The target is an SXP/RAL-2 family protein from Panagrolaimus, with an Ani s 5-like cation-binding domain.

Target sequence: MSSSKREEMKKLFVDTIASTLNDEQKKKFNDIIDNKDLTKQQMRDQIKSFCESCGDATAAKFQEVHGKFEAKKAEYAAKIKENEGKLSAETKALLAQAKTIHEDLTITHAQEHEKMQALLGGAPASAKDELKALGEPFTDLLK

Starting antibody Fv, numbered sequentially along each chain: VH: QVQLQQSGDDLVKPGASVKLSCKASGYTFTSYDMDWIKQRPGQGLEWIGRILPDNGLTYYNEIFKGKATLTVDISSSTAYIQLSSLSSEDSAVYFCARRGNRGHYFAYWGQGTSVTVSS VL: DIQMTQSPASLSASVGETVTITCRTSGDISKYLAWYQQKQGKSPQLLVYNADNLADGVPSRFSGSGSVTQYTLKISSLQPEDFGNYYCQHTAQLPFTFGGGTKVEIK

Modelled complex:
């Protein structure tokens, strides 16, 4: 997924939840989202706790949108697995390392970005070219 | 079994403050919001606000801002409400309540604490 | 804020009668509505949650229904222990608000 597409999905999630909030609640919600010091786990927990504490309507909308994101992630994982056999050993190793970084909930989103950039900066050009040739979701790793 | 045990009734003077407690047992205290509800004699129910024990985040009904302050002590699994600048309109029964597992309805209620402000 | 209009404010009924209490809301609350019974000098007790789910231990003569902005609590075959006050409450969004209450008295 391109960084533009990732931004669009994030905005849709935020806007959908915000539609159930008054102005004071929106400010509290955005304060969580904008906190650069939170680990990925902390941010997930705080957003969930916030949405669940704002009443049943906000909690229901959070579950609905979260379920859509989980379904989309499962689609992407299946597509990666389907194409995995077409990839060189170097490219499979790259994807495994990227998966480890994405699954690490103990780091911030900024730290995840830095680790991904370092991983891609050290990756062979041939591995990057294989990912480009396969298109999405593999090209998403290169951004 | 979920239980909410509230502090005993208080008789207080106008202008004073009072702090009421609600001791929770039978569940993980930090996993559920705690809410407070006011009932004046012969009157209906008013939601005061809620506190999330895990992070201390509070939400107040606008009409109780400046009147009520919600806090928790995680180590004793106890929630508190402090009422300031007491007047006769603050004479009421105060309940703590915890939501149910399937929504924000109040499945569990404390026994109530009566506050009487003598004039 | 969502306003709750509960009616009637009081009713008188005999043991064995069926009574109905109505709660109207100023906005769509998507069935996020609870009903409580409160006997004199006691804490409220949950009867119905999410409009039509009976709480554990509540007799089956109690039932809830409704959607959008109109909700009903029905008590079939009224028993002596059912006299008291009844309140609706929405839980859709903060602040939570309660209906004004219905006093059910013996005729």
């Amino acid at each position: 997924m391109s960084s533009s597409k990732r931004e669009e999905m994030k905005k849709l999630f935020v806007d959908t939840i915000a539609s159930t909030l008054n102005d004071e609640q929106k400010k509290k919600f955005n304060d969580i989202i904008d906190n650069k010091d939170l680990t990925k786990q902390q941010m997930r927990d705080q957003i969930k706790s916030f949405c669940e504490s704002c009443g049943d309507a906000t909690a229901a909308k959070f579950q609905e949108v979260h379920g859509k994101f989980e379904a989309k992630k499962a689609e992407y994982a299946a597509k990666i697995k389907e194409n995995e056999g077409k990839l060189s050993a170097e490219t499979k190793a790259l994807l495994a390392q990227a998966k480890t970084i994405h699954e690490d909930l103990t780091i911030t989103h900024a730290q995840e970005h830095e680790k991904m950039q370092a991983l891609l900066g050290g990756a062979p050009a041939s591995a990057k070219d294989e990912l480009k040739a396969l298109g999405e979701p593999f090209t998403d790793l290169l951004k | 079994q979920v239980q909410l045990q509230q502090s005993g009734d208080d008789l207080v003077k106008p202008g004073a403050s009072v702090k009421l407690s609600c001791k929770a047992s039978g569940y993980t205290f930090t996993s559920y919001d705690m809410d407070w509800i006011k009932q004046r004699p012969g009157q209906g129910l008013e939601w005061i606000g809620r506190i999330l024990p895990d992070n201390g985040l509070t939400y107040y009904n606008e009409i109780f801002k400046g009147k009520a302050t919600l806090t928790v002590d995680i180590s004793s699994s106890t929630a508190y409400i402090q009422l300031s600048s007491l007047s006769s309109e603050d004479s009421a029964v105060y309940f703590c309540a915890r939501r149910g597992n399937r929504g924000h309805y109040f499945a569990y209620w404390g026994q109530g604490t009566s506050v009487t402000v003598s004039s | 804020d969502i306003q709750m209009t509960q009616s009637p404010a009081s009713l008188s009924a005999s043991v064995g009668e069926t009574v109905t209490i109505t709660c109207r809301t100023s906005g769509d609350i998507s069935k996020y509505l609870a009903w409580y019974q409160q006997k004199q000098g006691k804490s409220p007790q949950l009867l119905v949650y999410n409009a039509d789910n009976l709480a554990d231990g509540v007799p089956s003569r109690f039932s809830g229904s409704g959607s959008v902005t109109q909700y009903t609590l029905k008590i079939s075959s009224l028993q002596p222990e059912d006299f008291g006050n009844y309140y609706c409450q929405h839980t859709a969004q903060l602040p939570f608000t309660f209906g004004g209450g219905t006093k059910v008295e013996i005729k």

All structures and binding outcomes here are computed predictions, with no experiment behind them.

The first mutant changes heavy-chain Gly103 to Arg and light-chain Thr91 to Lys. Gly103 grazes target Asp56, while Thr91 hydrogen-bonds to it through both backbone and side chain. The predicted binding call is a large loss. No reliable pose emerges. Positive charge might seem to suit an aspartate, but these long side chains probably crowd it. The starting antibody remains the working design.

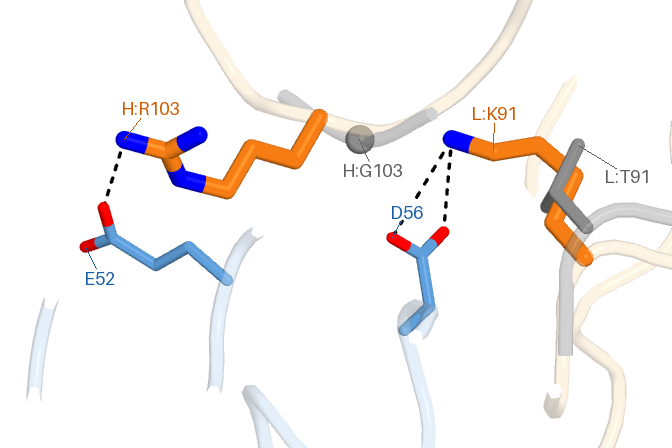
Light-chain Thr91 to Lys and heavy-chain Gly103 to Arg near target Glu52 and Asp56, with old side chains gray, new ones orange and target residues blue. The close-ups each come from a single predicted structure, whose polar contacts are dashed; only those that persist from model to model count as bonds in the text.

Next come light-chain Asn50 to Arg, Thr91 to Gln and Ala92 to His. Asn50 brushes target Asp56, Thr91 bonds to it, and the Ala92 backbone pairs with the backbone of target Asp56 and Ala57. When these enter the working design, predicted binding is greatly weakened. The model cannot place the antibody with confidence. Every replacement is larger, which may keep the backbones apart.

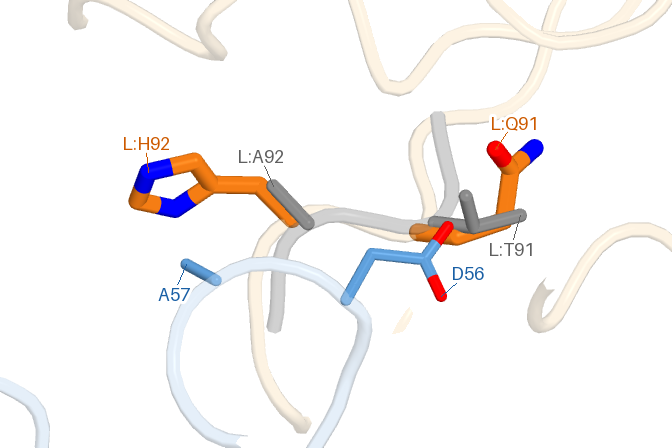
Light-chain Ala92 to His and Thr91 to Gln beside target Asp56 and Ala57.

Light-chain Gln93 to Asn shortens a CDR-L3 residue that lightly touches target Cys54 and Gly55. Introduced into this binder, it is a predicted improvement. Asn93 skims target Thr20, Cys54, Ala57 and Thr58. The shorter amide may fit more comfortably, though such faint contacts explain little. This becomes the working design.

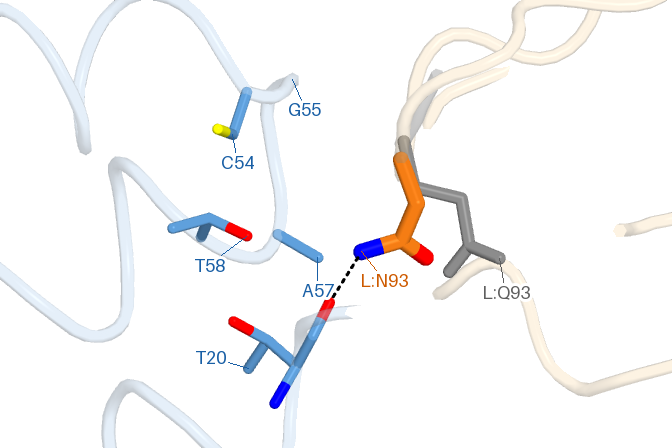
Light-chain Gln93 to Asn among target Thr20, Cys54, Gly55, Ala57 and Thr58.

Another mutant combines light-chain Tyr32 to Met, Thr91 to Arg and Leu94 to His. Tyr32 rests on target Asp56 and Ala57, Thr91 bonds to Asp56, and Leu94 lies against target Cys54. With these mutations, expected binding goes down sharply. There is no dependable pose. Lengthening residue 91 is again a suspect, but again it does not change alone.

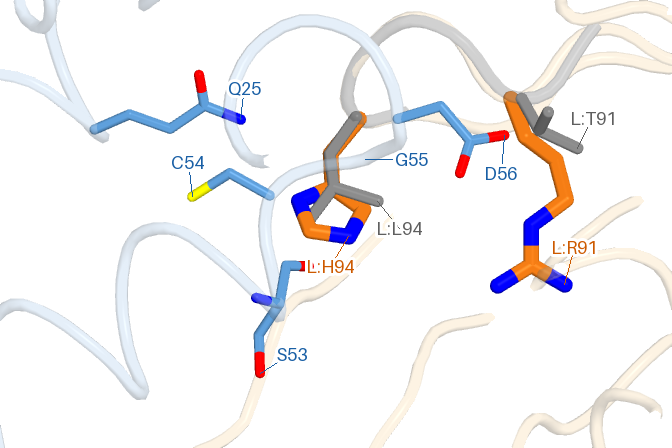
Light-chain Leu94 to His and Thr91 to Arg, overlaid on the earlier pose near target Cys54, Gly55 and Asp56.

Heavy-chain Asp54 to Glu is paired with light-chain Leu94 to Thr. Asp54, in CDR-H2, has no lasting target contact, and Leu94 leans on target Cys54. If both go ahead, the working design is predicted to be outperformed. Glu54 hydrogen-bonds to target Ser49, while Thr94 bonds to target Gln25 and pairs with the Cys54 backbone. Heavy-chain Leu57 and Tyr59 also settle against target Phe50 and Gln25, respectively. Longer reach and a small polar side chain could each help. Both mutations are carried forward.

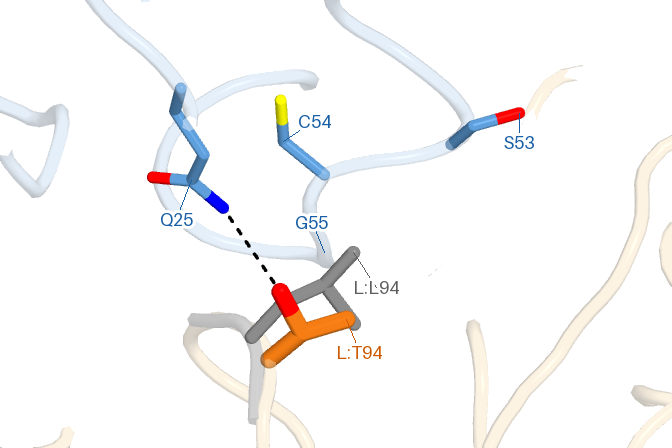
Light-chain Leu94 to Thr near target Gln25, Ser53, Cys54 and Gly55.

The next mutant has heavy-chain Tyr59 to Asp with light-chain Asn50 to Gly and Thr94 to Ala. Tyr59 covers target Gln25, Lys28 and Ser53, Asn50 grazes target Asp56, and Thr94 bonds to target Gln25 and Cys54. Modelled recognition is poorer than in the working design. Asp59 sits near the like charge of target Glu24, Gly50 loses touch, and Ala94 keeps only the backbone bond to Cys54. Repulsion and lost contacts probably outweigh the new heavy-chain contacts at target Ser53.

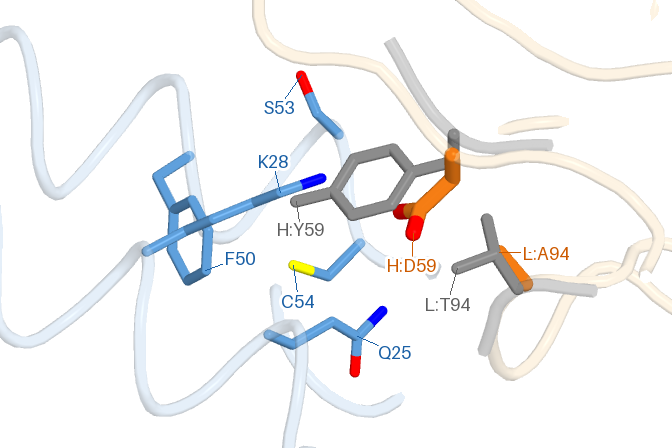
Heavy-chain Tyr59 to Asp and light-chain Thr94 to Ala near target Gln25, Lys28, Ser53 and Cys54.

Light-chain Tyr32 to Phe and Ala92 to Ser remove one hydroxyl and add another. Both original residues meet target Asp56 and Ala57, Tyr32 by packing and Ala92 through its backbone. The computed binding call is a large loss. The new residues make the same contacts, so these offer no explanation.

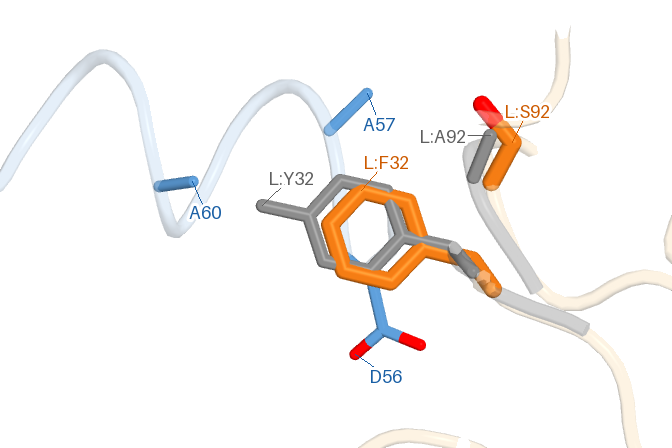
Light-chain Ala92 to Ser and Tyr32 to Phe beside target Asp56, Ala57 and Ala60.

Light-chain Tyr32 to Phe now accompanies heavy-chain Tyr105 to Arg. Tyr32 lies over target Asp56 and Ala57, whereas Tyr105, in CDR-H3, makes no persistent target contact. When the pair is introduced, predicted binding is weakened. Phe32 preserves the packing, and Arg105 adds a salt bridge to target Asp56 and a hydrogen bond to the target Glu52 backbone. The cost of stripping water from charged groups may offset these gains, but the contacts leave the decline unexplained.

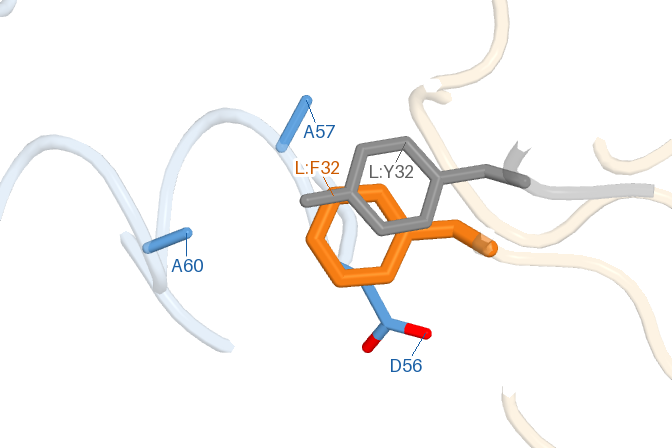
Light-chain Tyr32 to Phe near target Asp56, Ala57 and Ala60.

Heavy-chain Arg50 to Gly and Tyr59 to Asn join light-chain Tyr32 to Asn. Arg50 bonds to the target Ser53 backbone, Tyr59 spans target Gln25, Lys28 and Ser53, and Tyr32 covers target Asp56 and Ala57. Together they are a major setback for predicted binding. No convincing complex forms, plausibly because shrinking these side chains removes support from both chains at once.

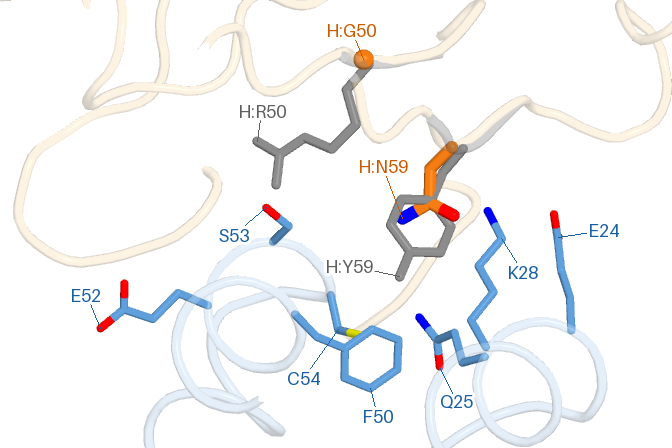
Heavy-chain Tyr59 to Asn and Arg50 to Gly, overlaid on the earlier pose near target Gln25, Lys28 and Ser53.

Heavy-chain Arg102 to Thr, heavy-chain Tyr105 to Arg and light-chain Ser30 to Leu all replace residues without stable target contacts. With these in place, expected binding stays about level. Leu30 just reaches target Ala57, Thr102 stays clear, and Arg105 forms no salt bridge this time. These positions seem peripheral, and the working design is unchanged.

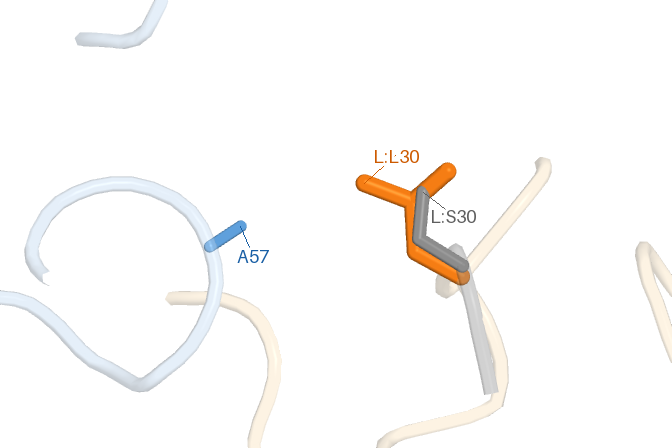
Light-chain Ser30 to Leu beside target Ala57.

Light-chain Thr94 to Ile replaces a residue that hydrogen-bonds to target Gln25 and the Cys54 backbone. The working design is predicted to be roughly matched. Ile94 bonds to both through its backbone and also packs against Cys54, while heavy-chain Tyr59 takes over from Leu57 at target Phe50. Both threonine and isoleucine branch close to the backbone, so shape may matter more than the hydroxyl. Thr94 stays.

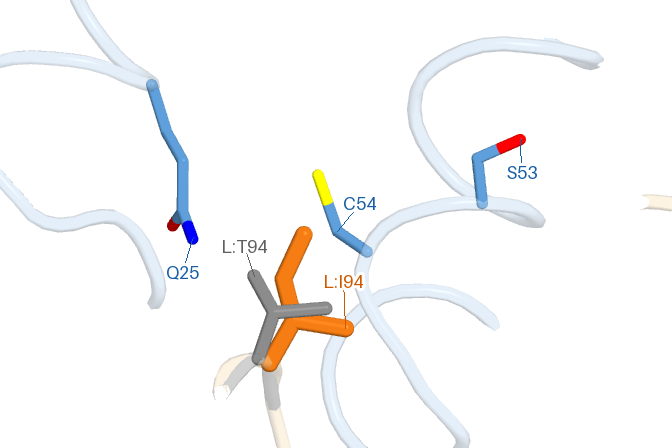
Light-chain Thr94 to Ile near target Gln25, Ser53 and Cys54.

Heavy-chain Tyr59 to Thr comes with light-chain Thr94 to Lys and Phe96 to Tyr. Tyr59 and Thr94 both reach target Gln25 and, respectively, Ser53 and Cys54, while Phe96 rests on target Gly55. Predicted recognition is far poorer than in the working design. The pose is unresolved. Losing the ring at 59 or crowding CDR-L3 could each contribute.

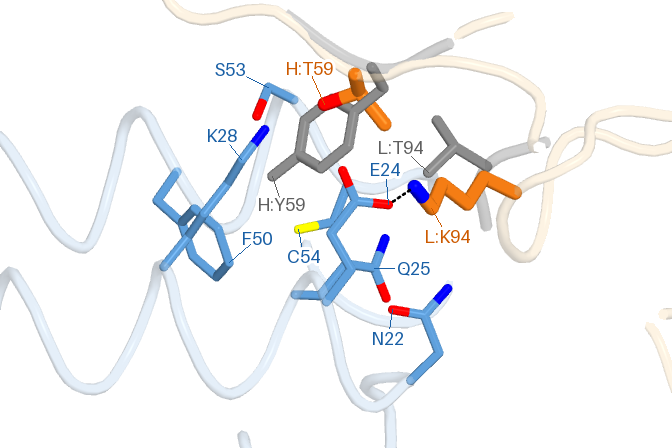
Light-chain Thr94 to Lys and heavy-chain Tyr59 to Thr near target Gln25, Lys28, Ser53 and Cys54.

Light-chain Asn50 to Asp and Phe96 to Ala alter a glancing contact with target Asp56 and the packing on target Gly55. The predicted binding call is a loss. Asp50 brings negative charge near Asp56, and Ala96 no longer reaches the target. Heavy-chain hydrogen bonds also reshuffle around target Ser53 and Asp56. Repulsion and an empty space beside Gly55 are both plausible causes.

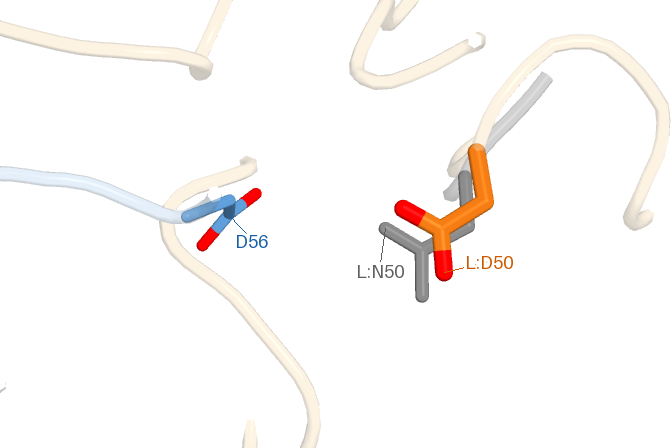
Light-chain Asn50 to Asp beside target Asp56.

Heavy-chain Arg50 to Tyr and Glu54 to Ile are combined with light-chain Thr94 to Tyr. Arg50 hydrogen-bonds to target Ser53, Glu54 to target Ser49, and Thr94 to target Gln25 and Cys54. When these are introduced, modelled binding is severely weakened. No trustworthy pose is found, perhaps because polar contacts are disrupted while a bulky ring is forced in near Cys54.

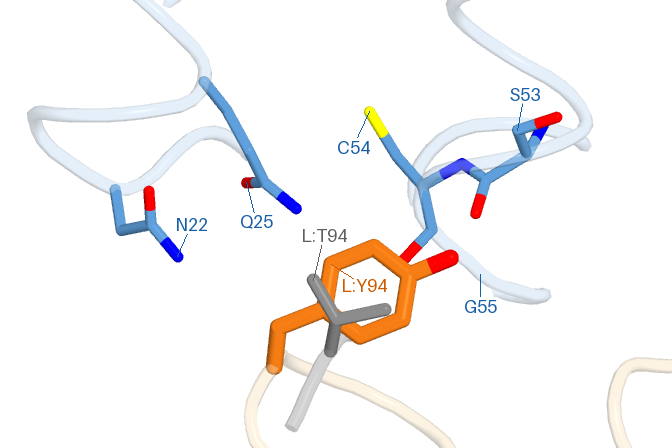
Light-chain Thr94 to Tyr, overlaid on the earlier pose near target Gln25, Ser53, Cys54 and Gly55.

Heavy-chain Leu52 to His changes a CDR-H2 residue in light contact with target Ser49 and Ser53. Introduced alone, it is a large setback for predicted binding. His52 hydrogen-bonds to Ser49 and heavy-chain His104 gains a bond to target Asp56, but heavy-chain Tyr59 leaves target Lys28. The site may prefer a nonpolar side chain, though the contacts hardly account for so large a drop.

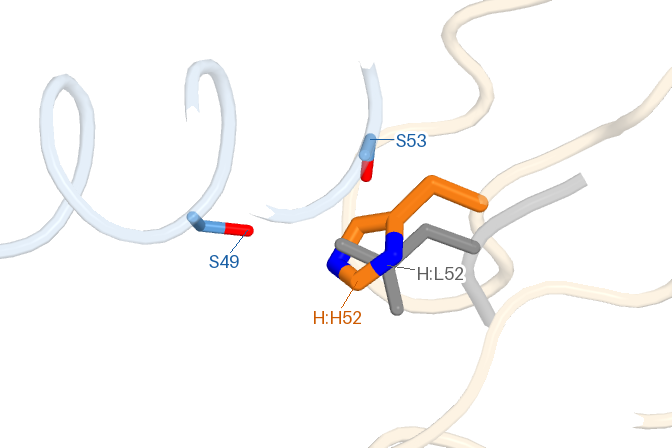
Heavy-chain Leu52 to His beside target Ser49 and Ser53.

Light-chain Phe96 to Leu replaces the ring lying against target Gly55. With this mutation, expected binding goes down. Leu96 has no steady hold on the target. Heavy-chain Leu52 and Tyr59 gain contacts at target Ser53, but heavy-chain Asp33 loses its bond there, and packing on target Phe50 and Lys28 lapses. Glycine leaves its backbone exposed, and a flat ring probably covers it better than leucine can.

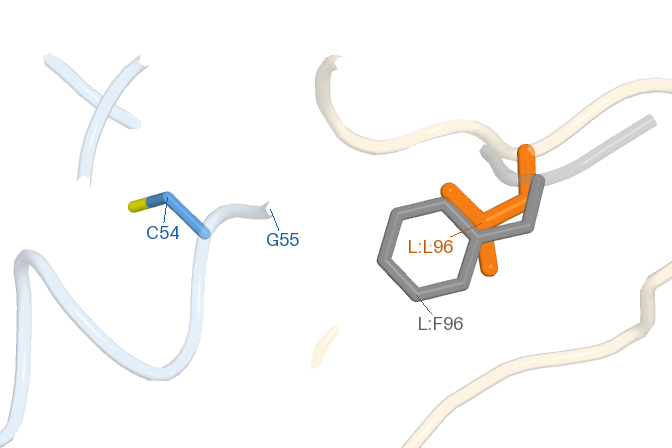
Light-chain Phe96 to Leu near target Cys54 and Gly55.

Heavy-chain Leu52 to Phe and His104 to Ser are joined by light-chain Tyr32 to Phe. Leu52 grazes target Ser49 and Ser53. His104 bonds to target Glu52 and Asp56 and lies against Gly55, and Tyr32 covers target Asp56 and Ala57. If these go ahead, the working design is predicted to be outperformed. Phe52 packs against Ser49, Ser104 retains only the backbone bond to Asp56, and Phe32 packs as before. Heavy-chain Arg99 gains a salt bridge to Glu52, and heavy-chain Arg50 bonds to the Glu52 backbone, although some packing on target Phe50 and Gln25 is lost. The smaller serine may give these arginines room, but no mutation can be credited alone. All three are kept.

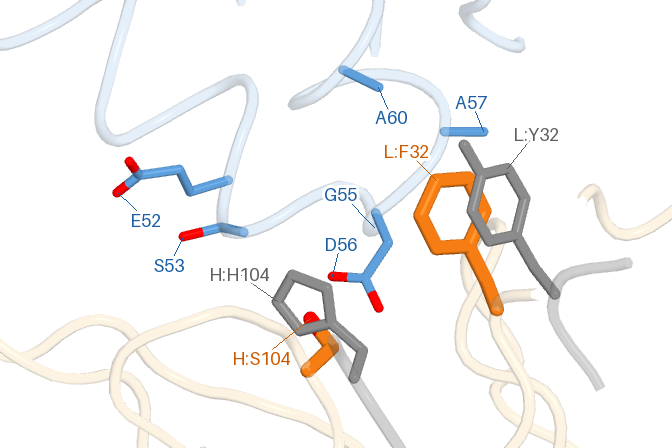
Heavy-chain His104 to Ser and light-chain Tyr32 to Phe near target Glu52, Gly55, Asp56 and Ala57.

This is the best design overall, with a confidently modelled interface and far better predicted binding than the start. It carries heavy-chain Phe52, Glu54 and Ser104 and light-chain Phe32, Asn93 and Thr94.

Its sequence: VH: QVQLQQSGDDLVKPGASVKLSCKASGYTFTSYDMDWIKQRPGQGLEWIGRIFPENGLTYYNEIFKGKATLTVDISSSTAYIQLSSLSSEDSAVYFCARRGNRGSYFAYWGQGTSVTVSS VL: DIQMTQSPASLSASVGETVTITCRTSGDISKFLAWYQQKQGKSPQLLVYNADNLADGVPSRFSGSGSVTQYTLKISSLQPEDFGNYYCQHTANTPFTFGGGTKVEIK

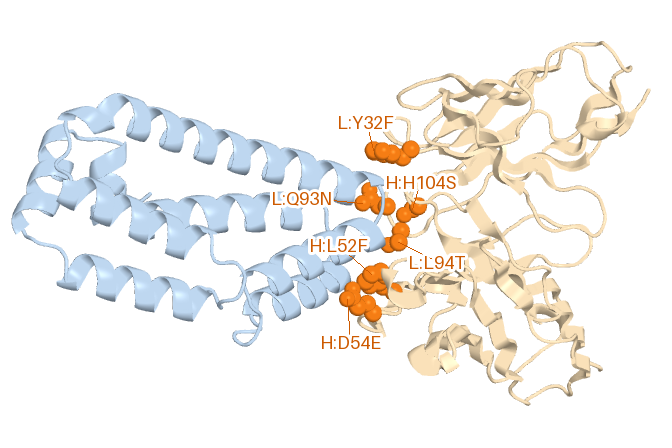
The whole final complex, with the target pale blue, the antibody pale orange and side chains that differ from the start as orange spheres.

The predictions favor a close grip on target Ser49 to Thr58, where two helices meet at Gly55. Light-chain Thr91, Ala92 and Thr94 pair with the target backbone at Cys54, Asp56 and Ala57, and Thr91 also offers Asp56 its hydroxyl. Compact side chains suit this stretch: Thr at 91, Ala at 92, Thr or Ile at 94, and Asn at 93, which now bonds to target Thr58. Aromatic rings are favored at light-chain 96 over target Gly55 and at light-chain 32 over target Asp56 and Ala57, where Phe shows no isolated advantage over Tyr.

On the heavy chain, the models favor Asp33 and Arg50 bonding to target Ser53, and Arg99 pairing with target Glu52, perhaps helped by a small residue at 104. They favor a nonpolar residue at 52 against target Ser49 and a ring at 59 against target Phe50 and Ser53. Heavy-chain Leu57 and Thr58 hold target Lys28, and framework Lys65 pairs with target Glu24. Heavy-chain Glu54 is less certain, since its bond to target Ser49 is absent from the final interface.

The predictions argue against heavy-chain His52 and light-chain Leu96, each tested alone. From combined mutations, they also caution against long or bulky residues at light-chain 91, 92 and 94, Ser at light-chain 92, removal of heavy-chain Arg50 or Tyr59, and new acidic residues near target Glu24 or Asp56. An added hydrogen bond or salt bridge does not by itself ensure better predicted binding.